# An antibody Fv against the helical surface of a Theileria prefoldin subunit

A helical surface rich in lysine and glutamate poses an awkward chemical problem. It offers little exposed hydrocarbon, and opposite charges lie close together, so a side chain that complements one residue may repel the next. The target here, a prefoldin subunit from Theileria (possibly only one domain of it), presented such a surface to an antibody Fv. All structures and outcomes described were computed, and none was measured.

Target sequence: MEDLINEINSLREKHREQTIVHSQLLTQQNESTAALNEIKLVEDDTKIFKATGPILTSQTKEDAVSTISKRLEYINTEIETVDKSITTLQSKIEEKCKKLEALKAKNTPTVPAST

Starting Fv: VH: EVQLVQSGAEVKKPGASVKVSCKASGYTYKDSIMYWVRQAPGQGLEWIGEIDMYLREINFNEKFKSRATLTVDTSTSTAYLELSSLRSEDTAVYYCARGPGRMYWGQGTLVTVSS VL: DIQMTQSPSSLSASVGDRVTITCKASQNVEKFLAWFQQKPGKAPKGLIRSISKLESGVPSRFSGSGSGTDFTLTISSLQPEDFATYYCQQSFGSSSTFGQGTKVEIK

Predicted structure:
């Protein structure tokens, strides 16, 4: 019984950690999506500058779109992984909680019905 | 490019054990789940279990839980399925697969269990 | 355990036909639904994940749809290389199950 409680608590901690990672990834996805949409509105021959440390360097619209699209691909792949992890953790916690409740029911003394 | 290369065909007697290897190359395991699936002759796909490399969690089909062991050697990027107490019904092609996201499949390993 | 029921178990079709295959889950599997193609003697190949996301390199004649418990794989114009067995898979939670498969044969 105590081992099962410890397992549940460990899974809940992992679940909290994954929820935080998921929120961070959604923020990054929104920022990158917004940046991509802004760049797509720019005319093709407009110079776009990116920060490389303390220096601004120019790039084409095509290069900027490619860079942000690759970042989004990476972020989306990470979101898929974290989505699966959260669902797996939820399911395992539910299973172990059901086992714990079943063990509690077996170990509960029978109480006579009161009048 | 992700590739999964499995160990060669095996012939076993009933009651023996088999250990199938699955070597991954071309990608990190960080965002992967290694699935094990089998297919008996003329039959459909049957999930055996999975090892989530990121969460360090293992899930089994209850049918195999008492006989199957899943491990990963991260230094060689090799996953293993060990199935004990073999029966003639365990004759199948055994596949490893990698997800979530795009799913990559090994070539399969034929395990034949016969007297 | 989540059961996955595929229909039909087999079908015969001609090149150019529109083919639909259905998959029903015994409970809501959210977006964790994928489709695979398998040819004789070969490993399965991913076609679609997350209900409708086409895998890289898969022709656009393949599409997936559905939600909740009911899902459909559609081949808009069947080609000679599409004669194969198709499987749906749920991967919701801590389990995974495949449908029993649908064999698509040339008429």
């Amino acid at each position: 019984m105590e081992d099962l409680i410890n397992e549940i608590n460990s899974l809940r901690e992992k679940h909290r950690e994954q929820t935080i990672v998921h929120s961070q990834l959604l923020t990054q996805q929104n920022e990158s999506t917004a940046a991509l949409n802004e760049i797509k509105l720019v005319e093709d021959d407009t110079k776009i500058f990116k920060a490389t440390g303390p220096i601004l360097t120019s790039q084409t619209k095509e290069d900027a779109v490619s860079t942000i699209s690759k970042r989004l691909e990476y972020i989306n792949t990470e979101i898929e992984t974290v989505d699966k992890s959260i669902t797996t953790l939820q399911s395992k916690i539910e299973e172990k909680c059901k086992k714990l409740e079943a063990l509690k029911a077996k170990n509960t003394p029978t109480v006579p019905a009161s009048t | 490019e992700v590739q999964l290369v499995q160990s060669g065909a095996e012939v076993k007697k009933p009651g023996a054990s088999v250990k199938v290897s699955c070597k991954a190359s071309g990608y990190t395991y960080k965002d992967s789940i290694m699935y094990w699936v089998r297919q008996a002759p003329g039959q459909g796909l049957e999930w055996i279990g999975e090892i989530d490399m990121y969460l360090r969690e293992i899930n089994f089909n209850e049918k195999f839980k008492s006989r199957a062991t899943l491990t990963v050697d991260t230094s060689t990027s090799t996953a293993y399925l060990e199935l004990s107490s073999l029966r003639s019904e365990d004759t199948a092609v055994y596949y490893c697969a990698r997800g979530p996201g795009r799913m990559y499949w090994g070539q399969g390993t034929l395990v034949t269990v016969s007297s | 355990d989540i059961q996955m029921t595929q229909s039909p178990s087999s079908l015969s079709a001609s090149v150019g036909d529109r083919v639909t295959i259905t998959c029903k889950a015994s409970q809501n599997v959210e977006k964790f639904l994928a489709w695979f193609q398998q040819k004789p003697g070969k490993a399965p190949k991913g076609l679609i994940r997350s209900i409708s996301k086409l895998e890289s390199g898969v022709p656009s004649r393949f599409s997936g749809s559905g939600s909740g418990t009911d899902f459909t794989l559609t081949i808009s114009s069947l080609q000679p290389e599409d004669f194969a067995t198709y499987y749906c898979q749920q991967s919701f939670g801590s389990s995974s199950t495949f449908g029993q498969g649908t064999k698509v044969e040339i008429k």

Numbering runs sequentially along each chain, without an antibody scheme. Binder residues are marked heavy or light, and unmarked residues belong to the target. Each mutant was built on the running best and compared with it.

## CDR-H2 and its neighbouring loops

The first mutant combined heavy leucine 55 to tryptophan with light serine 91 to tryptophan, and scored far below the starting design. Heavy Leu55 had rested against Gln18, Ser85 and Leu89 while hydrogen-bonding through backbone to Lys14, and light Ser91 had made a backbone hydrogen bond to Lys84. No reliable complex emerged. Either indole may have been too bulky for its site.

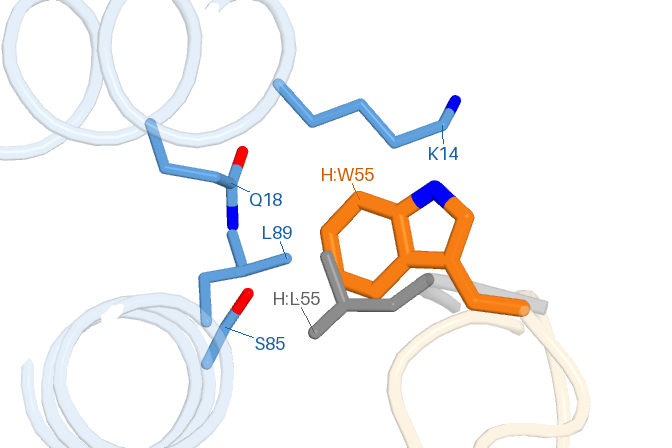
Heavy leucine 55 to tryptophan beside Lys14, Gln18, Ser85 and Leu89, with the old side chain gray, the new one orange and target residues blue, as in the other close-ups. The close-ups each come from a single predicted structure, whose polar contacts are dashed; some don't hold up in repeat predictions, and the text doesn't count them.

Heavy leucine 55 to glycine, glutamate 57 to lysine and asparagine 59 to serine, together with light serine 94 to alanine, produced a large predicted loss. The model could not place this Fv with confidence. Heavy Glu57 had formed salt bridges with Lys14 and Lys92, so lysine there plausibly turned attraction into repulsion. However, the leucine's packing and the hydrogen bonds of heavy Asn59 to Lys92 and light Ser94 to target Ser91 were given up at the same time.

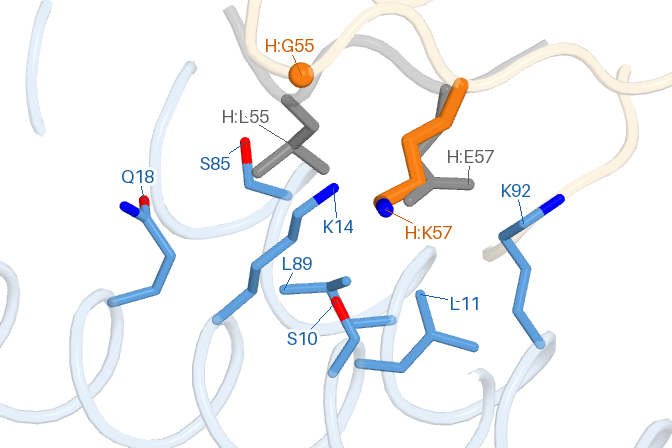
Heavy glutamate 57 to lysine and leucine 55 to glycine, laid onto the earlier pose near Lys14, Gln18, Leu89 and Lys92.

With heavy glycine 101 to valine and light arginine 49 to alanine, the Fv was far less likely to bind, by the model. Both positions lay by Glu80, which the glycine had grazed and the framework arginine had held in a salt bridge. The mutant's placement was uncertain. Crowding by valine, loss of the charge pair, or both could have been responsible.

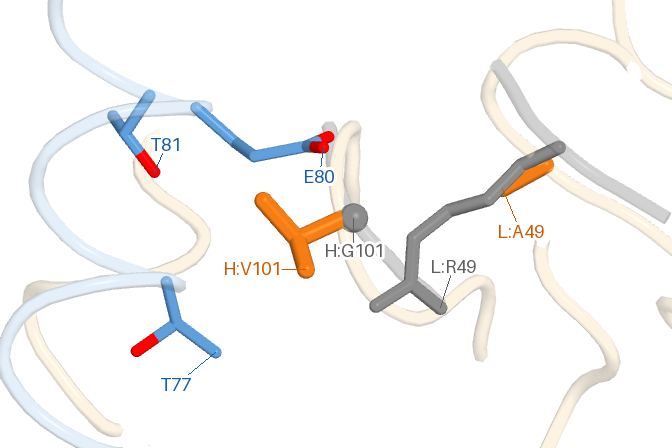
Heavy glycine 101 to valine and light arginine 49 to alanine, with Thr77, Glu80 and Thr81.

Heavy tyrosine 54 to arginine increased predicted affinity, and this mutant became the running best. The tyrosine had packed against Gln18 and hydrogen-bonded to it, whereas the arginine formed a salt bridge with Glu78. That carboxylate had lain close to the like-charged heavy Asp31 in the starting design, so a cation probably suited an otherwise acidic corner.

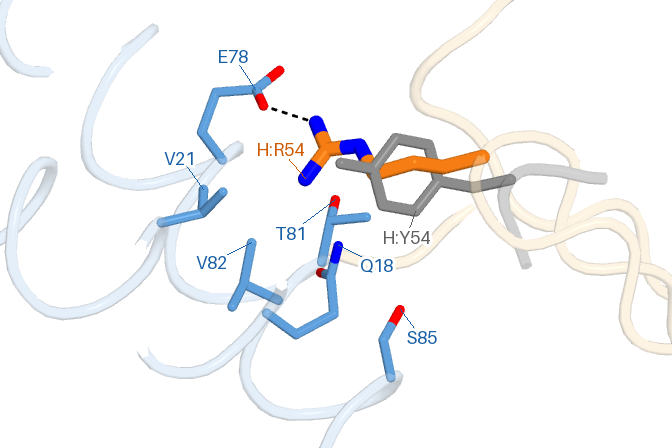
Heavy tyrosine 54 to arginine among Gln18, Val21, Glu78, Thr81 and Val82.

## CDR-L3 and the region around Lys92

Light phenylalanine 92 to tyrosine left predicted affinity essentially unchanged and was not kept. In the running best the phenylalanine had no persistent contact, while the tyrosine leaned on Thr87. This peripheral packing apparently added little.

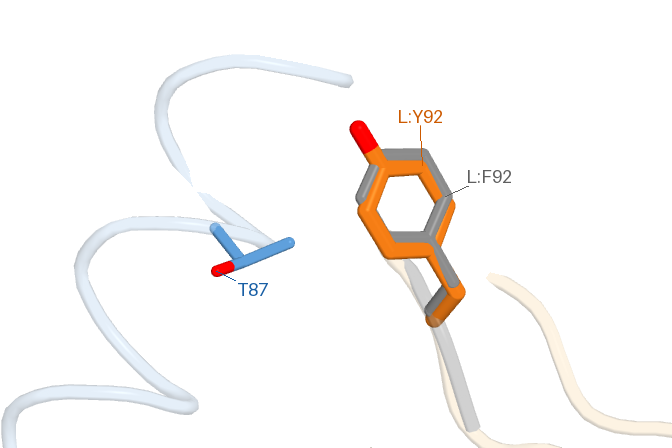
Light phenylalanine 92 to tyrosine next to Thr87.

Heavy isoleucine 58 to leucine scored level with the running best, which stayed in place. Both residues made the same backbone hydrogen bond to Lys92, an interaction that should be largely indifferent to a swap between isomeric side chains.

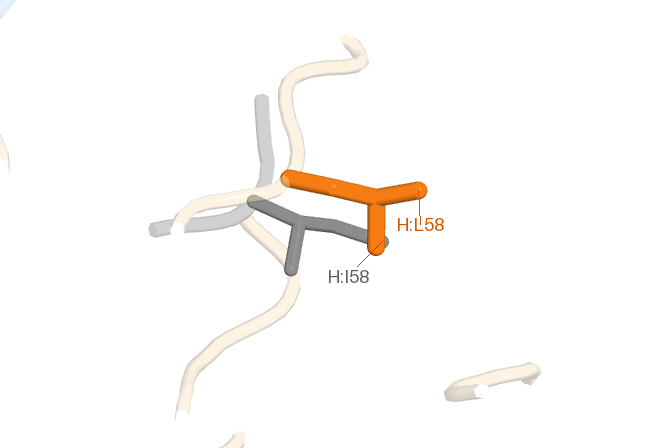
Heavy isoleucine 58 to leucine, with no target residue near enough to be drawn.

Combining heavy asparagine 59 to glutamine with light lysine 53 to aspartate, serine 94 to glutamate and serine 95 to alanine decreased predicted affinity. Heavy Gln59 kept the hydrogen bond to Lys92 and packed against it and Thr88. Light Glu94 added packing on target Ser91 and a hydrogen bond to the Lys92 backbone, and light position 95 stayed out of contact. In CDR-L2, however, light Asp53 lost the lysine's salt bridge to Glu80. That charge reversal was the likeliest cost, although it was not tested alone.

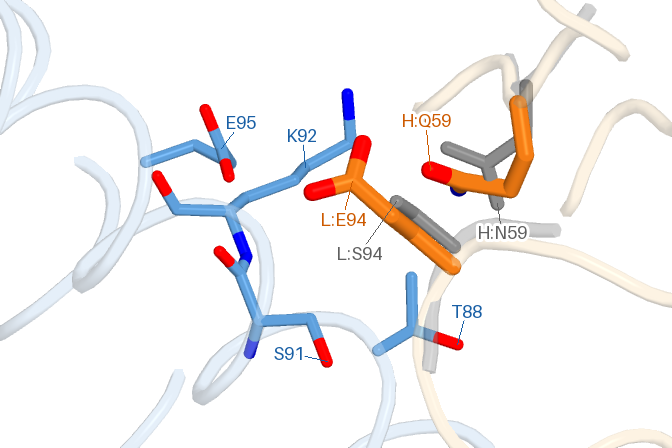
Light serine 94 to glutamate and heavy asparagine 59 to glutamine, facing target Thr88, Ser91, Lys92 and Glu95.

Light arginine 49 to lysine with light serine 94 to glycine brought neither predicted gain nor loss, and the pair was dropped. The lysine preserved the salt bridge to Glu80, and light Lys53 now packed there too. The glycine exchanged packing on Lys92 for a backbone hydrogen bond to Thr88, while light Ser91 and light Gly93 lost backbone bonds to Lys84 and, for the latter, Thr88. These changes may have offset one another.

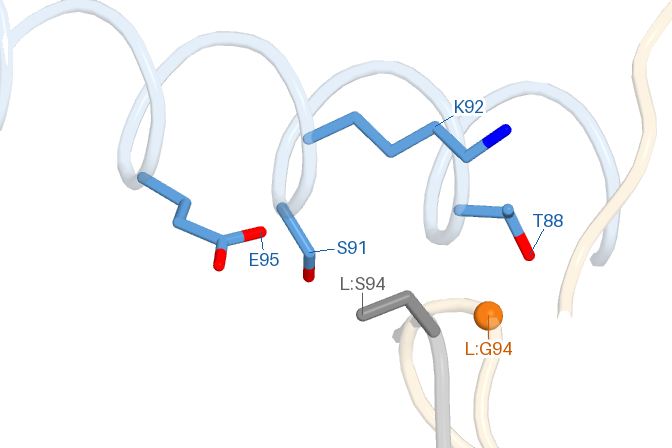
Light serine 94 to glycine near target Thr88, Ser91, Lys92 and Glu95.

## The loops facing Glu80 and Lys84

Light phenylalanine 32 to arginine scored below the running best. The CDR-L1 ring had lain across Asp83, Lys84 and Thr87, but the arginine packed only on Lys84 and formed no salt bridge with Asp83. Heavy Leu55 also lost contact with Ser85, and gains elsewhere, including a hydrogen bond from light Ser96 to Lys84, did not compensate. A flat, neutral ring probably covered this patch better than a flexible cation beside a lysine.

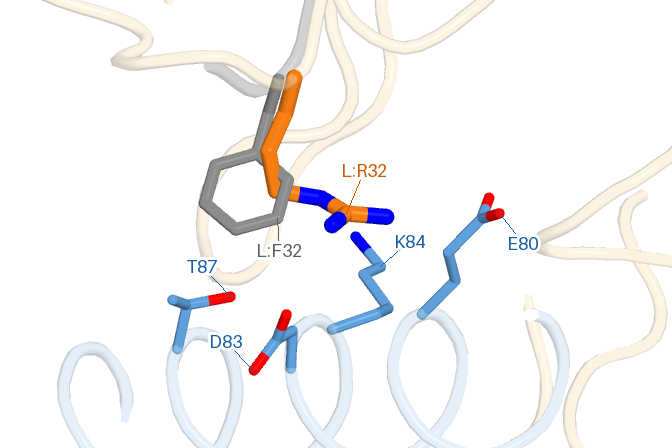
Light phenylalanine 32 to arginine, with Glu80, Asp83, Lys84 and Thr87.

After light serine 50 to asparagine, the Fv was about as likely to bind, by the model, and the running best was retained. The serine had made no lasting contact, whereas the longer amide hydrogen-bonded to Glu80. With light Arg49 and light Lys53 already engaging that carboxylate, another donor may have been redundant.

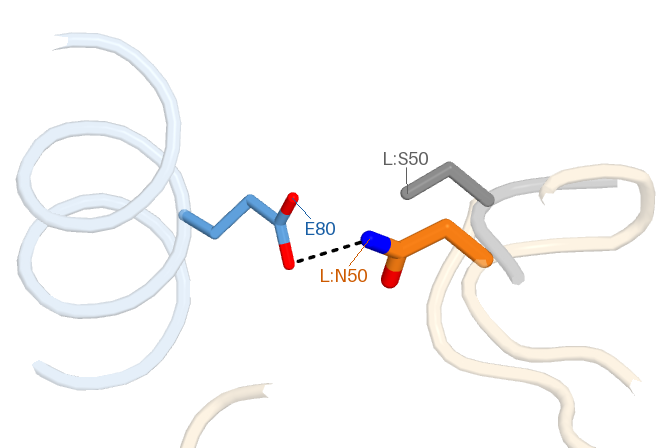
Light serine 50 to asparagine beside Glu80.

Heavy glutamate 50 to glycine, leucine 55 to tryptophan and asparagine 59 to arginine, plus light glycine 93 to asparagine, sharply decreased predicted affinity. No dependable binding mode was found. The mutations removed an acid near Lys84, put a cation at a position that had hydrogen-bonded to Lys92, and replaced a glycine whose backbone bonded to Lys84 and Thr88. Heavy Trp55 had again accompanied a large loss, though never as the sole mutation.

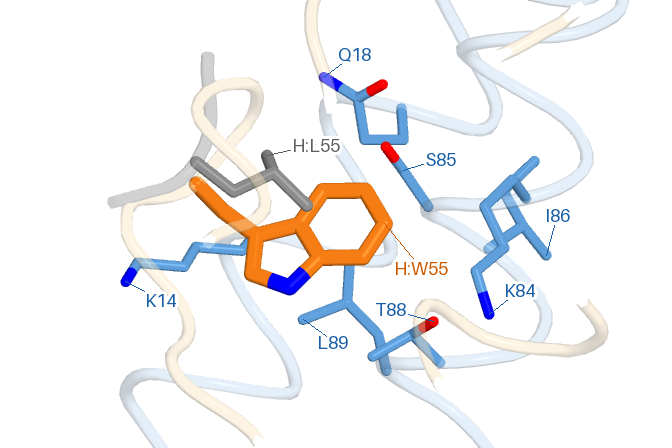
Heavy leucine 55 to tryptophan, laid onto the earlier pose among Lys14, Gln18, Ser85, Thr88 and Leu89.

A mutant carrying heavy isoleucine 33 to glycine and light glutamate 30 to glutamine, serine 91 to phenylalanine and glycine 93 to phenylalanine scored far below the running best. The first two positions had little or no contact before or after. Light Phe91 packed on Lys84 and light Phe93 found no stable partner, and both lost their backbone hydrogen bonds. The Fv shifted, separating heavy Asn59 from Lys92 and heavy Pro100 from Thr81. The rings probably kept CDR-L3 from lying close to the helix.

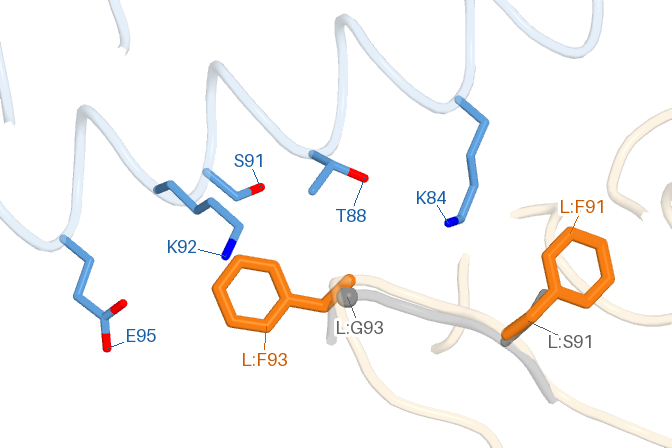
Light glycine 93 and serine 91 to phenylalanine near Lys84, Thr88 and Lys92, with the old binder laid onto the new pose.

## The tip of CDR-H2 and the contacts to Glu80

Heavy leucine 55 to isoleucine with light serine 50 to asparagine gave a predicted gain and became the running best. The isoleucine kept the leucine's contacts and added packing on Thr88, while heavy Arg54 settled against Gln18 and Val82. Light Asn50 again hydrogen-bonded to Glu80. Since that mutation had been neutral alone, the gain probably came from the isoleucine, whose β-branched shape seemed to fit better between the helices.

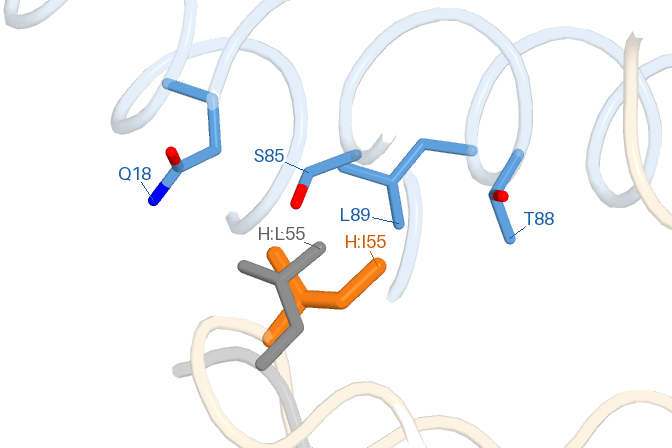
Heavy leucine 55 to isoleucine against Gln18, Ser85, Thr88 and Leu89.

Predicted affinity increased with heavy asparagine 59 to serine and methionine 103 to alanine, combined with light arginine 49 to asparagine and phenylalanine 92 to tyrosine. All were carried into the new running best. Heavy Ser59 gave up the hydrogen bond to Lys92, and light Asn49 replaced the Glu80 salt bridge with a hydrogen bond, while light Asn50 lost its own. Heavy position 103 remained out of contact, and light position 92 still only brushed Thr87.

Elsewhere, heavy Ile33 gained packing on Thr81 and heavy Pro100 on Thr77 and Glu80, although heavy Arg54 left Thr81 and light Phe32 left Lys84. Smaller side chains may have let the heavy loops reseat, but the contacts did not single out a cause.

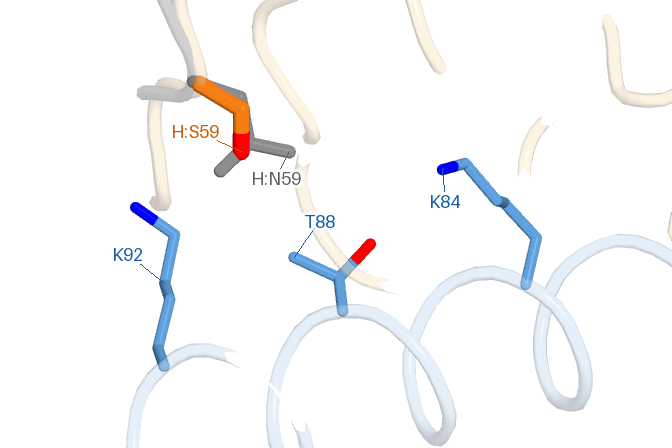
Heavy asparagine 59 to serine near Lys84, Thr88 and Lys92.

Heavy arginine 54 to tyrosine, isoleucine 55 to valine and proline 100 to glutamate, with light phenylalanine 32 to threonine, caused a large predicted loss. The model gave no trustworthy arrangement. The mutations removed the cation paired with Glu78, shortened the side chains packing on Leu89 and Asp83, and put an acid in CDR-H3 beside Glu80. Any of these could have contributed.

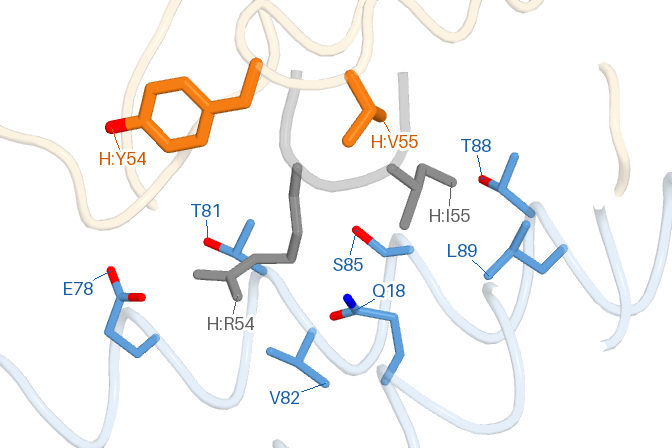
Heavy arginine 54 to tyrosine and isoleucine 55 to valine, laid onto the earlier pose near Gln18, Glu78, Val82 and Leu89.

Heavy arginine 54 to tyrosine, isoleucine 55 to leucine and serine 59 to asparagine, with light asparagine 49 to arginine, restored starting residues and made the Fv far less likely to bind, by the model. The hydrogen bond to Lys92 and the salt bridge to Glu80 returned. However, heavy Tyr54 hydrogen-bonded to Glu17 instead of pairing with Glu78, and heavy Leu55 no longer reached Ser85, Thr88 or Leu89. Heavy Ile33 lost its packing and heavy Asp52 its bond to Ser85. The recovered polar contacts apparently could not make up for a poorer central fit.

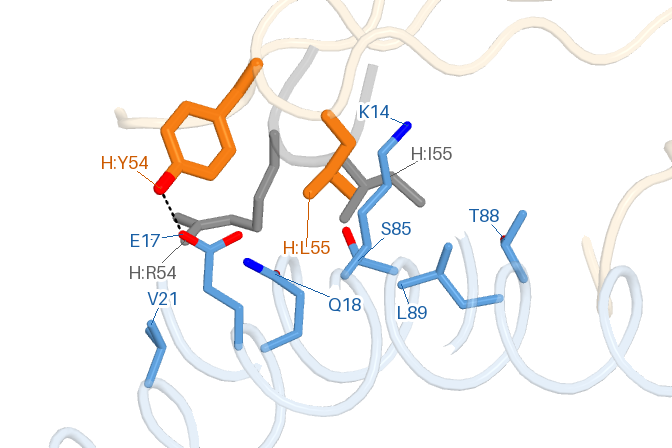
Heavy isoleucine 55 to leucine and arginine 54 to tyrosine, with Lys14, Glu17, Gln18, Ser85 and Leu89.

## The interface as a whole

The best design overall carried heavy Arg54, Ile55, Ser59 and Ala103, and light Asn49, Asn50 and Tyr92. It scored far above the starting Fv, with a confidently predicted interface.

Final Fv: VH: EVQLVQSGAEVKKPGASVKVSCKASGYTYKDSIMYWVRQAPGQGLEWIGEIDMRIREISFNEKFKSRATLTVDTSTSTAYLELSSLRSEDTAVYYCARGPGRAYWGQGTLVTVSS VL: DIQMTQSPSSLSASVGDRVTITCKASQNVEKFLAWFQQKPGKAPKGLINNISKLESGVPSRFSGSGSGTDFTLTISSLQPEDFATYYCQQSYGSSSTFGQGTKVEIK

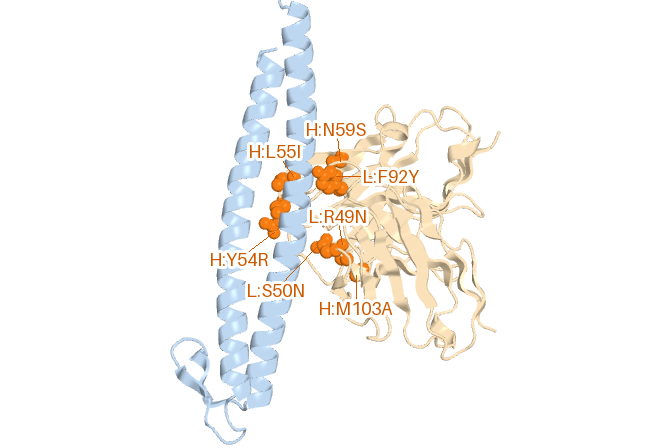
The whole final complex, with the target pale blue, the binder pale orange and side chains that differ from the start as orange spheres.

The predictions favored an interface centred on CDR-H2: arginine at heavy 54 for Glu78, isoleucine at heavy 55 against Gln18, Ser85, Thr88 and Leu89, and an acid at heavy 57 between Lys14 and Lys92. Heavy Glu50 paired with Lys84, and heavy Ile33 and Pro100 supplied further packing. On the light chain they favored an aromatic ring at 32 over Asp83 and Thr87, lysines at 31 and 53 for Asp83 and Glu80, and small residues at 91 and 93. Light 49 did not need a charge in the final setting, and heavy 58 and light 92 tolerated conservative swaps.

The model disfavored arginine at light 32. It also disfavored, though only in combined mutants, tryptophan or glycine at heavy 55, large rings at light 91 and 93, acids facing Glu80 and cations facing Lys92. Extra contacts at the rim generally counted for less than matched charge and a close fit to the helices.